Client: The antibody Fv covers a patch of strand, loop and helix on ferrous iron transporter protein A from Magnetococcaceae, where basic side chains lie beside hydrophobic ones.

Target: MTLADLKKGESVKVVALKGDNTVRQQLISMGLTVGKVISLRNSAPFGDPRIYNVMGYELSLRNRDAQKIQVEQAEA

Starting Fv: VH: QVQLVQSGAEVKKPGASVKVSCKAFGYTFTSHNIHWVRQAPGQGLEWVGWIDPEDGETNYAQKFQGRVTMTRDTSISTAYMELSRLRSDDTAVYYCARELNIPGPTQAMDYWGQGTMVTVSS VL: DIQMTQSPSSVSASVGDRVTIACRASQSIRNALNWYQQRPGKAPQLLIYAASTLQSGVPSRFSGSGSGTDFTLTINSLQPEDFATYYCQQSYGSHNTFGGGTKLEIK

This is the structural model for those sequences.
């Protein structure tokens, strides 16, 4: 399951990053680290990019970047 | 019980191409990048590149740009590396290796295939 | 590309010794440094990732330290099965690179 698969009303946690190392470093600098709970807020027209809530702040990601973020369902 | 099983040894002439396969067992194939690493006889390890089996994205070492192509077939959980315009200094054992999934930027290779010897001789 | 310089190229030691192996990066790689063991005729095996995190199943006599440009692998109380070649590998840049290897020979 990747962050790009996230549906409205779901909450997920980051478990791993894939893709180019420079992209991974950028995602970590934006706060996408282990244990962060993420939910979907909005999407742009045509569904890309999407806006996510990340533990109290908003982050816009293109779907191609979000699909490099591996996630699991968050525990309530 | 994660396992990577590679195709058998190949002997090629200079100028030919070789395609090595790497079949994955015991995990979700599309969830981990696959790296290719080679080792010439008596020499160290040399990174060739990686493929993300999910979307087919690749990244090749500069040395191999234009000569290497990495592909995959997700229906049989198999990655491929093709090296063209072979020369004698391409003689090496070629390994596939699975990337460990971690939340950090590090690409570590946790499980390795048994290796495929490719010999290029006149 | 980021170049990795490994030293020494070989080392000879006795069972029970403490051995250190060094790896230096041509630029800062933070903690993006991994260590591998390769026994003769075998595929490499991951020992340590992210500079200091021990891979599952690796004996605790192995440890890694360092950050930035200078890294070490330490083997405490060397065992006969530790006869192998050791490689460092950086994964900070877009292209991964390995060090030249250190061959550990047991006297």
């Amino acid at each position: 399951m990747t962050l790009a698969d996230l549906k409205k009303g779901e909450s997920v946690k980051v478990v791993a990053l894939k893709g180019d190392n420079t992209v991974r470093q950028q995602l970590i600098s934006m706060g996408l680290t282990v244990g962060k709970v993420i939910s979907l807020r909005n999407s742009a027209p045509f569904g890309d990019p999407r806006i996510y809530n990340v533990m109290g702040y908003e982050l816009s990601l293109r779907n191609r970047d979000a699909q490099k973020i591996q996630v699991e369902q968050a525990e309530a | 019980q994660v396992q990577l099983v590679q195709s058998g040894a190949e002997v090629k002439k200079p100028g030919a191409s070789v395609k090595v396969s790497c079949k994955a067992f015991g995990y979700t194939f599309t969830s981990h990048n696959i790296h290719w690493v080679r080792q010439a006889p008596g020499q160290g390890l040399e990174w060739v590149g990686w493929i993300d089996p999910e979307d087919g994205e690749t990244n090749y070492a500069q040395k191999f740009q234009g000569r290497v192509t990495m592909t995959r077939d997700t229906s049989i959980s198999t990655a491929y590396m093709e090296l063209s315009r072979l020369r004698s200094d391409d003689t090496a054992v070629y390994y596939c290796a699975r990337e460990l999934n971690i939340p950090g930027p590090t690409q570590a290779m946790d499980y390795w295939g048994q290796g495929t010897m490719v010999t290029v001789s006149s | 590309d980021i170049q990795m310089t490994q030293s020494p190229s070989s080392v000879s030691a006795s069972v029970g010794d403490r051995v250190t192996i060094a790896c230096r990066a041509s630029q800062s790689i933070r903690n993006a440094l991994n260590w591998y063991q390769q026994r003769p005729g075998k595929a490499p095996q991951l020992l340590i990732y992210a500079a200091s995190t021990l891979q599952s199943g690796v004996p605790s006599r192995f440890s890694g330290s360092g950050s930035g440009t200078d890294f070490t692998l330490t083997i405490n109380s060397l065992q006969p099965e530790d006869f192998a070649t050791y490689y460092c590998q950086q994964s900070y840049g877009s292209h991964n690179t390995f060090g030249g290897g250190t061959k550990l020979e047991i006297k």

Consultant: All structures and binding outcomes here come from a prediction model, and none from experiment. H: and L: mark the binder's heavy and light chains, target residues have no prefix, and numbering runs sequentially along each chain.

Client: What does L:S94T do? This CDR-L3 serine only grazes D20 and T22.

Consultant: The design comes out far behind the start in the prediction. It has no reliable pose, and such faint contacts do not explain why an added methyl costs so much.

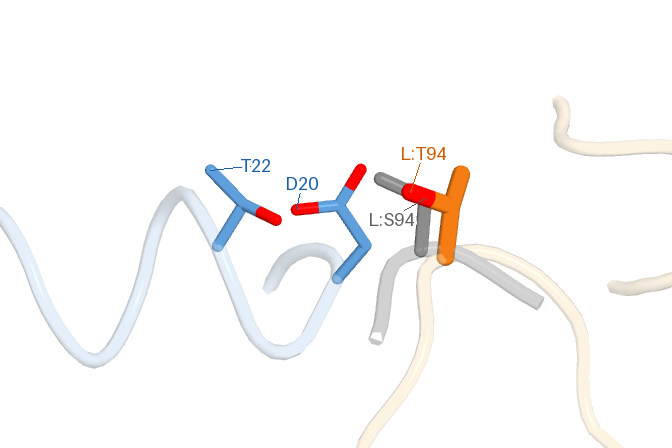
L:S94T near D20 and T22, with the old side chain gray, the new one orange and target residues blue. In every panel, a dashed line is a polar contact in that particular model; a bond that most other predictions lack is treated as absent in the text.

Client: And H:I102P, in CDR-H3? The isoleucine forms a backbone-to-backbone hydrogen bond with L17.

Consultant: It is expected to be a weaker binder than the start, and its placement is uncertain. Proline lacks an amide hydrogen and restricts the backbone, which may disturb that pairing.

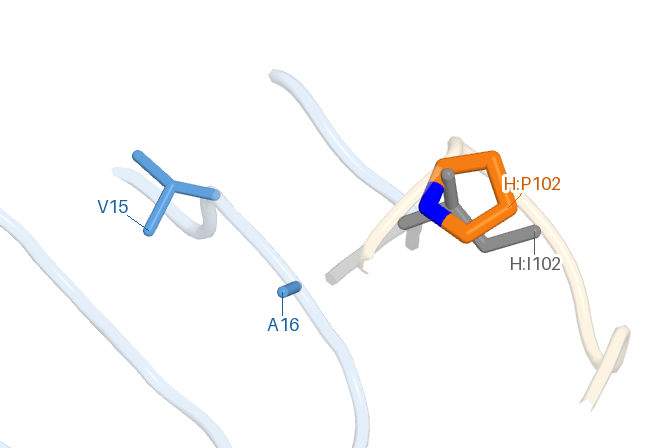
H:I102P with V15 and A16.

Client: Consider H:N33T, H:E54D, H:P105S and L:G93K together. H:N33 brushes K18, G19 and R24, H:E54 brushes K18, H:P105 rests on I28, and the L:G93 backbone hydrogen-bonds to N21.

Consultant: The prediction puts this behind the start, without a dependable pose. Serine may cover I28 poorly, but no single mutation can be blamed.

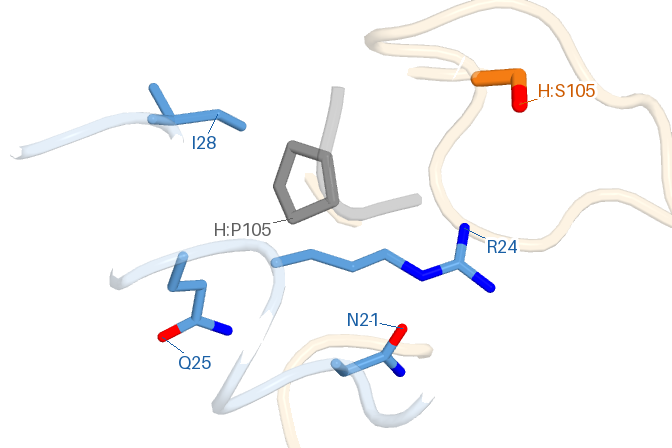
H:P105S overlaid on the earlier pose, with N21, R24, Q25 and I28.

Client: What about H:D55T, H:E57M, H:N101F and L:G93S? Both CDR-H2 acids form salt bridges with K68, H:N101 touches A16 and hydrogen-bonds to Q70, and L:G93 bonds to N21.

Consultant: A much weaker binder is expected. No clear pose emerges; removing two charge partners of K68 is one plausible cause.

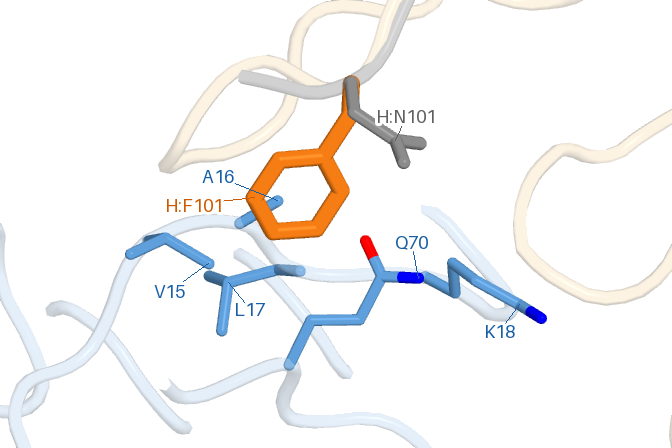
H:N101F overlaid on the earlier pose, with V15 to K18 and Q70.

Client: How does H:N33Q fare? That CDR-H1 asparagine hardly reaches K18, G19 and R24.

Consultant: It comes out ahead in the prediction and becomes the running best. Glutamine lies against K18 and hydrogen-bonds to the G19 backbone, probably because an extra methylene brings its amide within reach. H:W50 also gains contact with D20, and H:Q107 bonds to the G19 backbone.

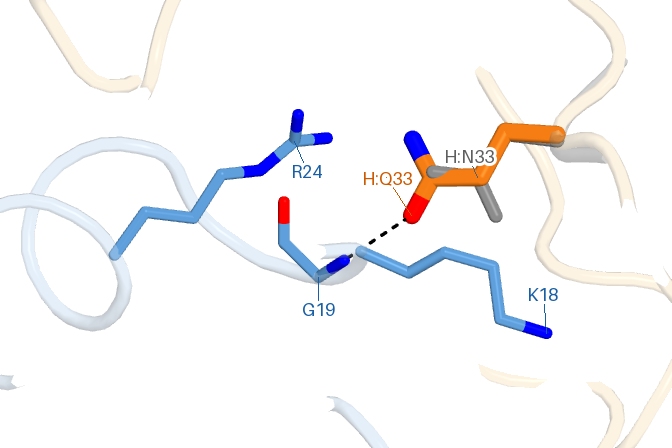
H:N33Q with K18, G19 and R24.

Client: Keeping H:Q33, what does H:P105L do? The proline now sits against R24, Q25 and I28.

Consultant: This is expected to be a weaker binder than the running best. Leucine keeps those helix contacts and adds a backbone hydrogen bond to N21, so the contacts do not explain the drop.

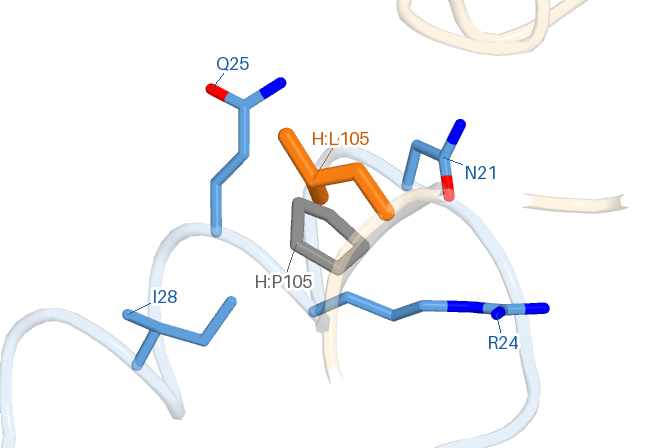
H:P105L with N21, R24, Q25 and I28.

Client: And L:Y92W? The tyrosine leans on Q25 and hydrogen-bonds to it through its backbone.

Consultant: In the prediction it falls far behind, with no trustworthy placement. The larger indole may not fit beside the helix.

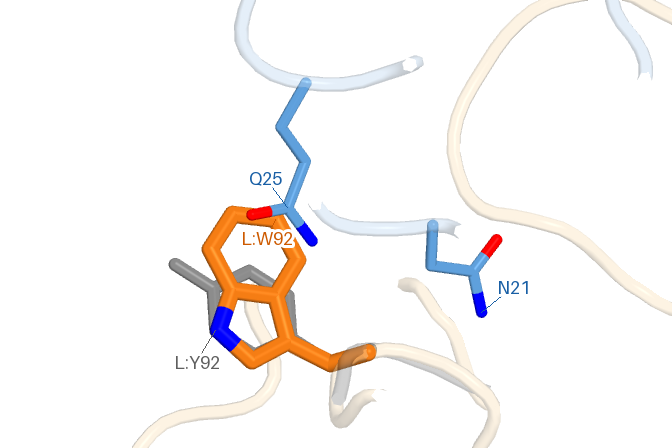
L:Y92W overlaid on the earlier pose, with N21 and Q25.

Client: Take H:N101D, H:P103I, H:P105A and L:S94P. H:N101 meets A16 and Q70, H:P103 covers V15 and V34, H:P105 lies on the helix, and L:S94 now hydrogen-bonds to D20.

Consultant: That design is expected to be a far weaker binder, and its pose is unresolved. Removing two prolines and introducing another could reshape both CDR3 loops.

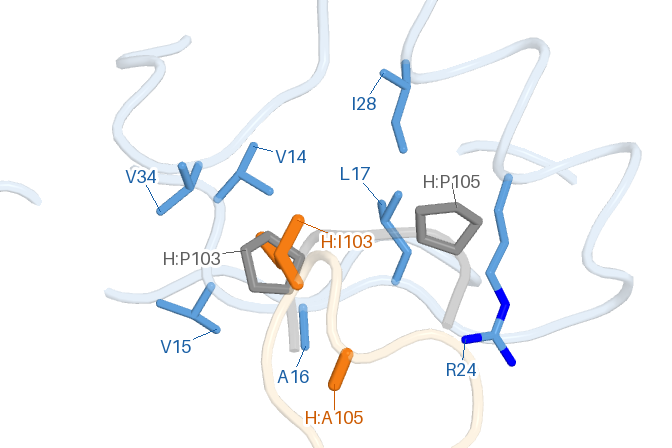
H:P103I and H:P105A overlaid on the earlier pose, with V14 to L17, R24, I28 and V34.

Client: What of H:T30W, H:Q33Y, H:E57W and H:N101V? The old residues make polar contacts with K18, G19, K68 and Q70 respectively, H:T30 through its backbone.

Consultant: It lands well behind in the prediction and cannot be placed reliably. Three large aromatics may crowd this polar surface, though their individual effects are unknown.

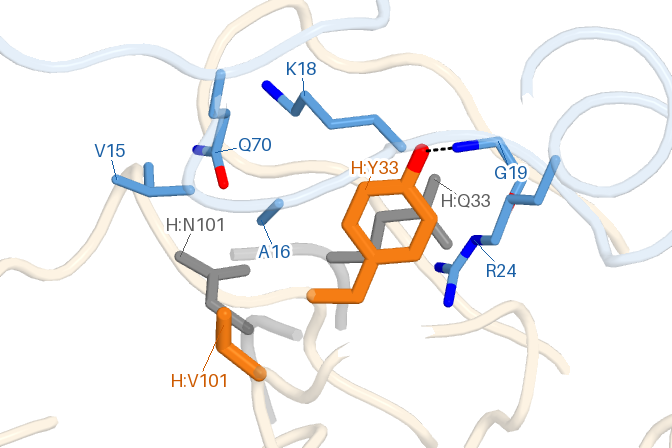
H:Q33Y and H:N101V with V15, A16, K18, G19, R24 and Q70.

Client: And H:E57Y alone, where the glutamate pairs with K68?

Consultant: A much weaker binder is expected, with no settled pose. Tyrosine cannot form the salt bridge, which suggests the charge matters, although bulk could contribute.

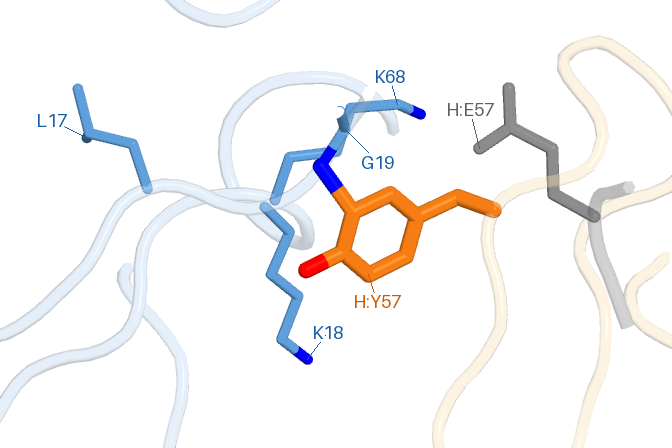
H:E57Y with L17, K18, G19 and K68.

Client: What about H:S31N, H:N101T, H:G104E and H:P105L? The H:S31 backbone bonds to Q70, H:N101 meets A16 and Q70, H:G104 skims L17, R24 and I28, and H:P105 lies on the helix.

Consultant: The prediction puts it ahead, so all four join H:N33Q in the running best. H:E104 lies along L17, T33 and V34, hydrogen-bonds to the V34 backbone, and bonds to R24 through its own backbone. H:L105 covers N21, R24, Q25 and I28, with a backbone bond to N21. H:N31 rests on Q70 and H:T101 on A16, while H:E54 reaches T2 and Q70 but nears the like-charged D5. The H:I102 bond to L17 goes, as do the contacts of H:P103 with V34 and H:W50 with D20. Glutamate plausibly fills space that glycine leaves empty. Since H:P105L alone falls behind, its effect may depend on its companions.

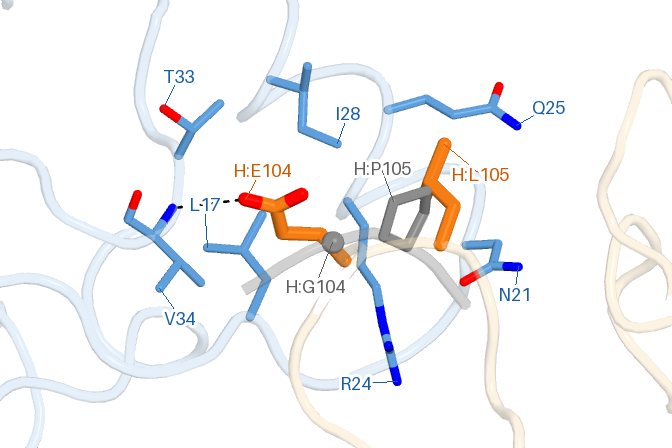
H:P105L and H:G104E with L17, N21, R24, Q25, I28, T33 and V34.

Client: From there, what does H:L105Q do to the position spanning N21, R24, Q25 and I28?

Consultant: It comes out far behind the running best in the prediction. Glutamine retains only I28, and H:N31 and H:E54 lose contacts with Q70, despite new CDR-L3 bonds to D20 and N21. This helix face seems to prefer a nonpolar partner.

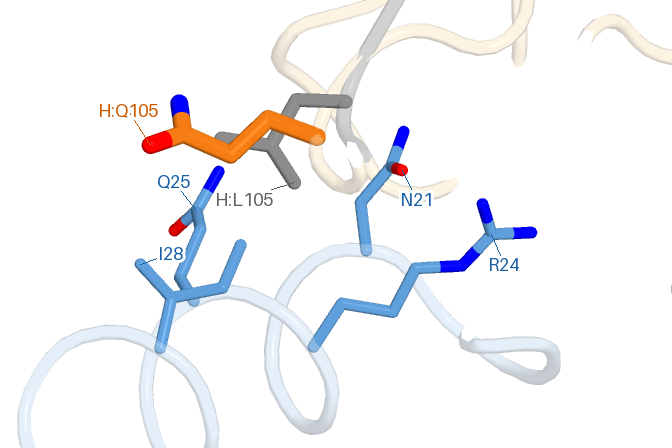
H:L105Q with N21, R24, Q25 and I28.

Client: Consider H:N31S, H:E99L, H:E104G and L:N31I. H:N31 touches Q70, H:E99 forms a salt bridge with R24, H:E104 engages L17, R24, T33 and V34, and L:N31 has no consistent contact.

Consultant: This is expected to be a far weaker binder. The three new heavy-chain residues scarcely reach the target, L:I31 stays out of contact, and several K18 contacts disappear, though H:E54 gains a salt bridge there. Losing the two glutamates is a likely cause, but their shares cannot be separated.

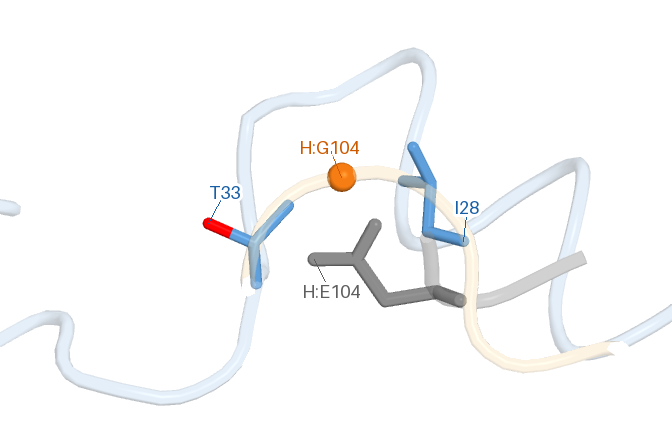
H:E104G with I28 and T33, the old binder overlaid on the new pose.

Client: And H:D55Y? That aspartate pairs with K68.

Consultant: It comes out behind in the prediction. Tyrosine hydrogen-bonds to T2 and lies against T2 and Q67, but its position and H:D52 both lose their bridges to K68. The new contacts apparently do not repay that loss.

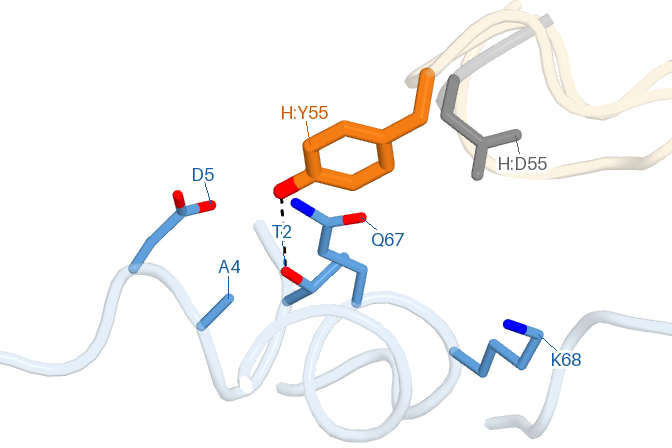
H:D55Y with T2, A4, D5, Q67 and K68.

Client: How about H:E104L? The glutamate lies along L17, T33 and V34 and bonds to the V34 backbone.

Consultant: A much weaker binder is expected. Leucine keeps the packing and adds A16, but cannot make that hydrogen bond; H:I102 also leaves V34, and H:E54 loses its bond to Q70. The polar tip seems to matter beyond filling space.

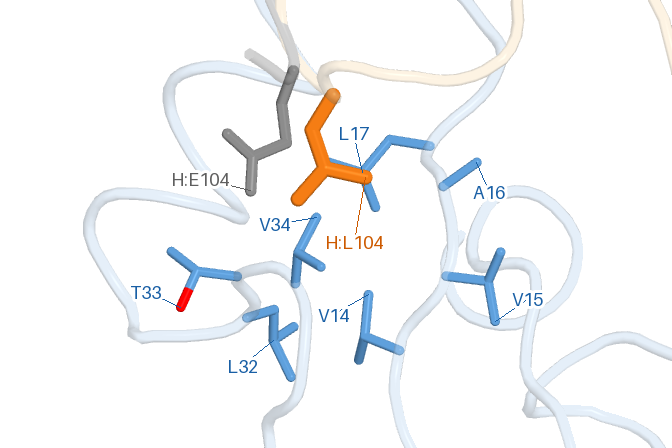
H:E104L with V14 to L17 and L32 to V34.

Client: What happens with H:D52R, H:D55K, H:E104R and L:S94N? H:D52 bridges to K18 and K68, H:D55 to K68, H:E104 holds the V34 loop, and L:S94 grazes D20.

Consultant: The prediction leaves it far behind, with no credible pose. Turning three acids into bases probably creates repulsion from the target's lysines and arginine.

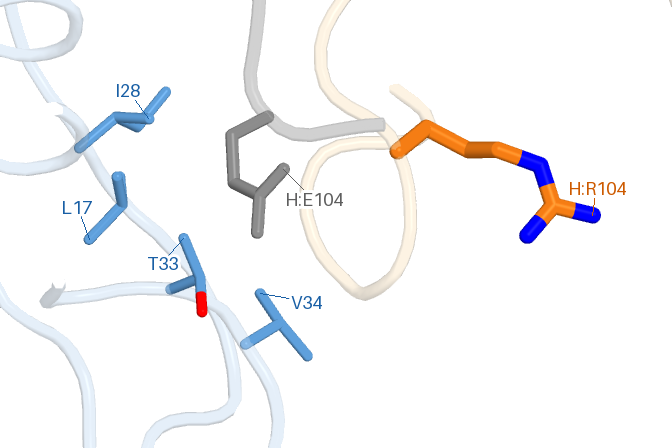
H:E104R overlaid on the earlier pose, with L17, I28, T33 and V34.

Client: Which design is best overall?

Consultant: The one carrying H:S31N, H:N33Q, H:N101T, H:G104E and H:P105L. It is expected to be a far stronger binder than the start, with moderate confidence in its modelled interface.

Its sequence: VH: QVQLVQSGAEVKKPGASVKVSCKAFGYTFTNHQIHWVRQAPGQGLEWVGWIDPEDGETNYAQKFQGRVTMTRDTSISTAYMELSRLRSDDTAVYYCARELTIPELTQAMDYWGQGTMVTVSS VL: DIQMTQSPSSVSASVGDRVTIACRASQSIRNALNWYQQRPGKAPQLLIYAASTLQSGVPSRFSGSGSGTDFTLTINSLQPEDFATYYCQQSYGSHNTFGGGTKLEIK

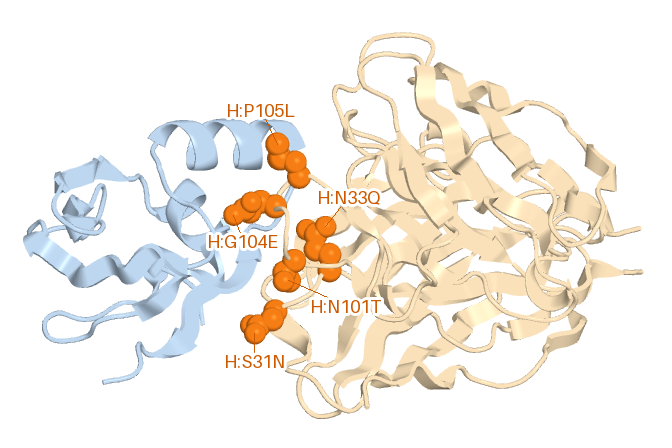
The whole final complex, target pale blue and binder pale orange, with side chains that differ from the start as orange spheres.

Client: So what does this target want from a binder?

Consultant: The predictions favor acids facing its basic residues: H:D52, H:D55 and H:E57 around K68, with H:D52 also serving K18, and H:E99 at R24. They also favor polar side chains long enough to reach exposed backbone, namely H:Q33 at G19 and H:E104 at V34. The helix near I28 suits a nonpolar residue at H:105, although leucine comes out ahead only alongside H:N31, H:T101 and H:E104. H:Q107 and the L:S91 backbone hold N21.

They disfavor aromatic or basic replacements for the acids around K68, leucine at H:104, glutamine at H:105 and proline at H:102. Added bulk at L:92 or L:94 also fares poorly, so even lightly touching positions call for care.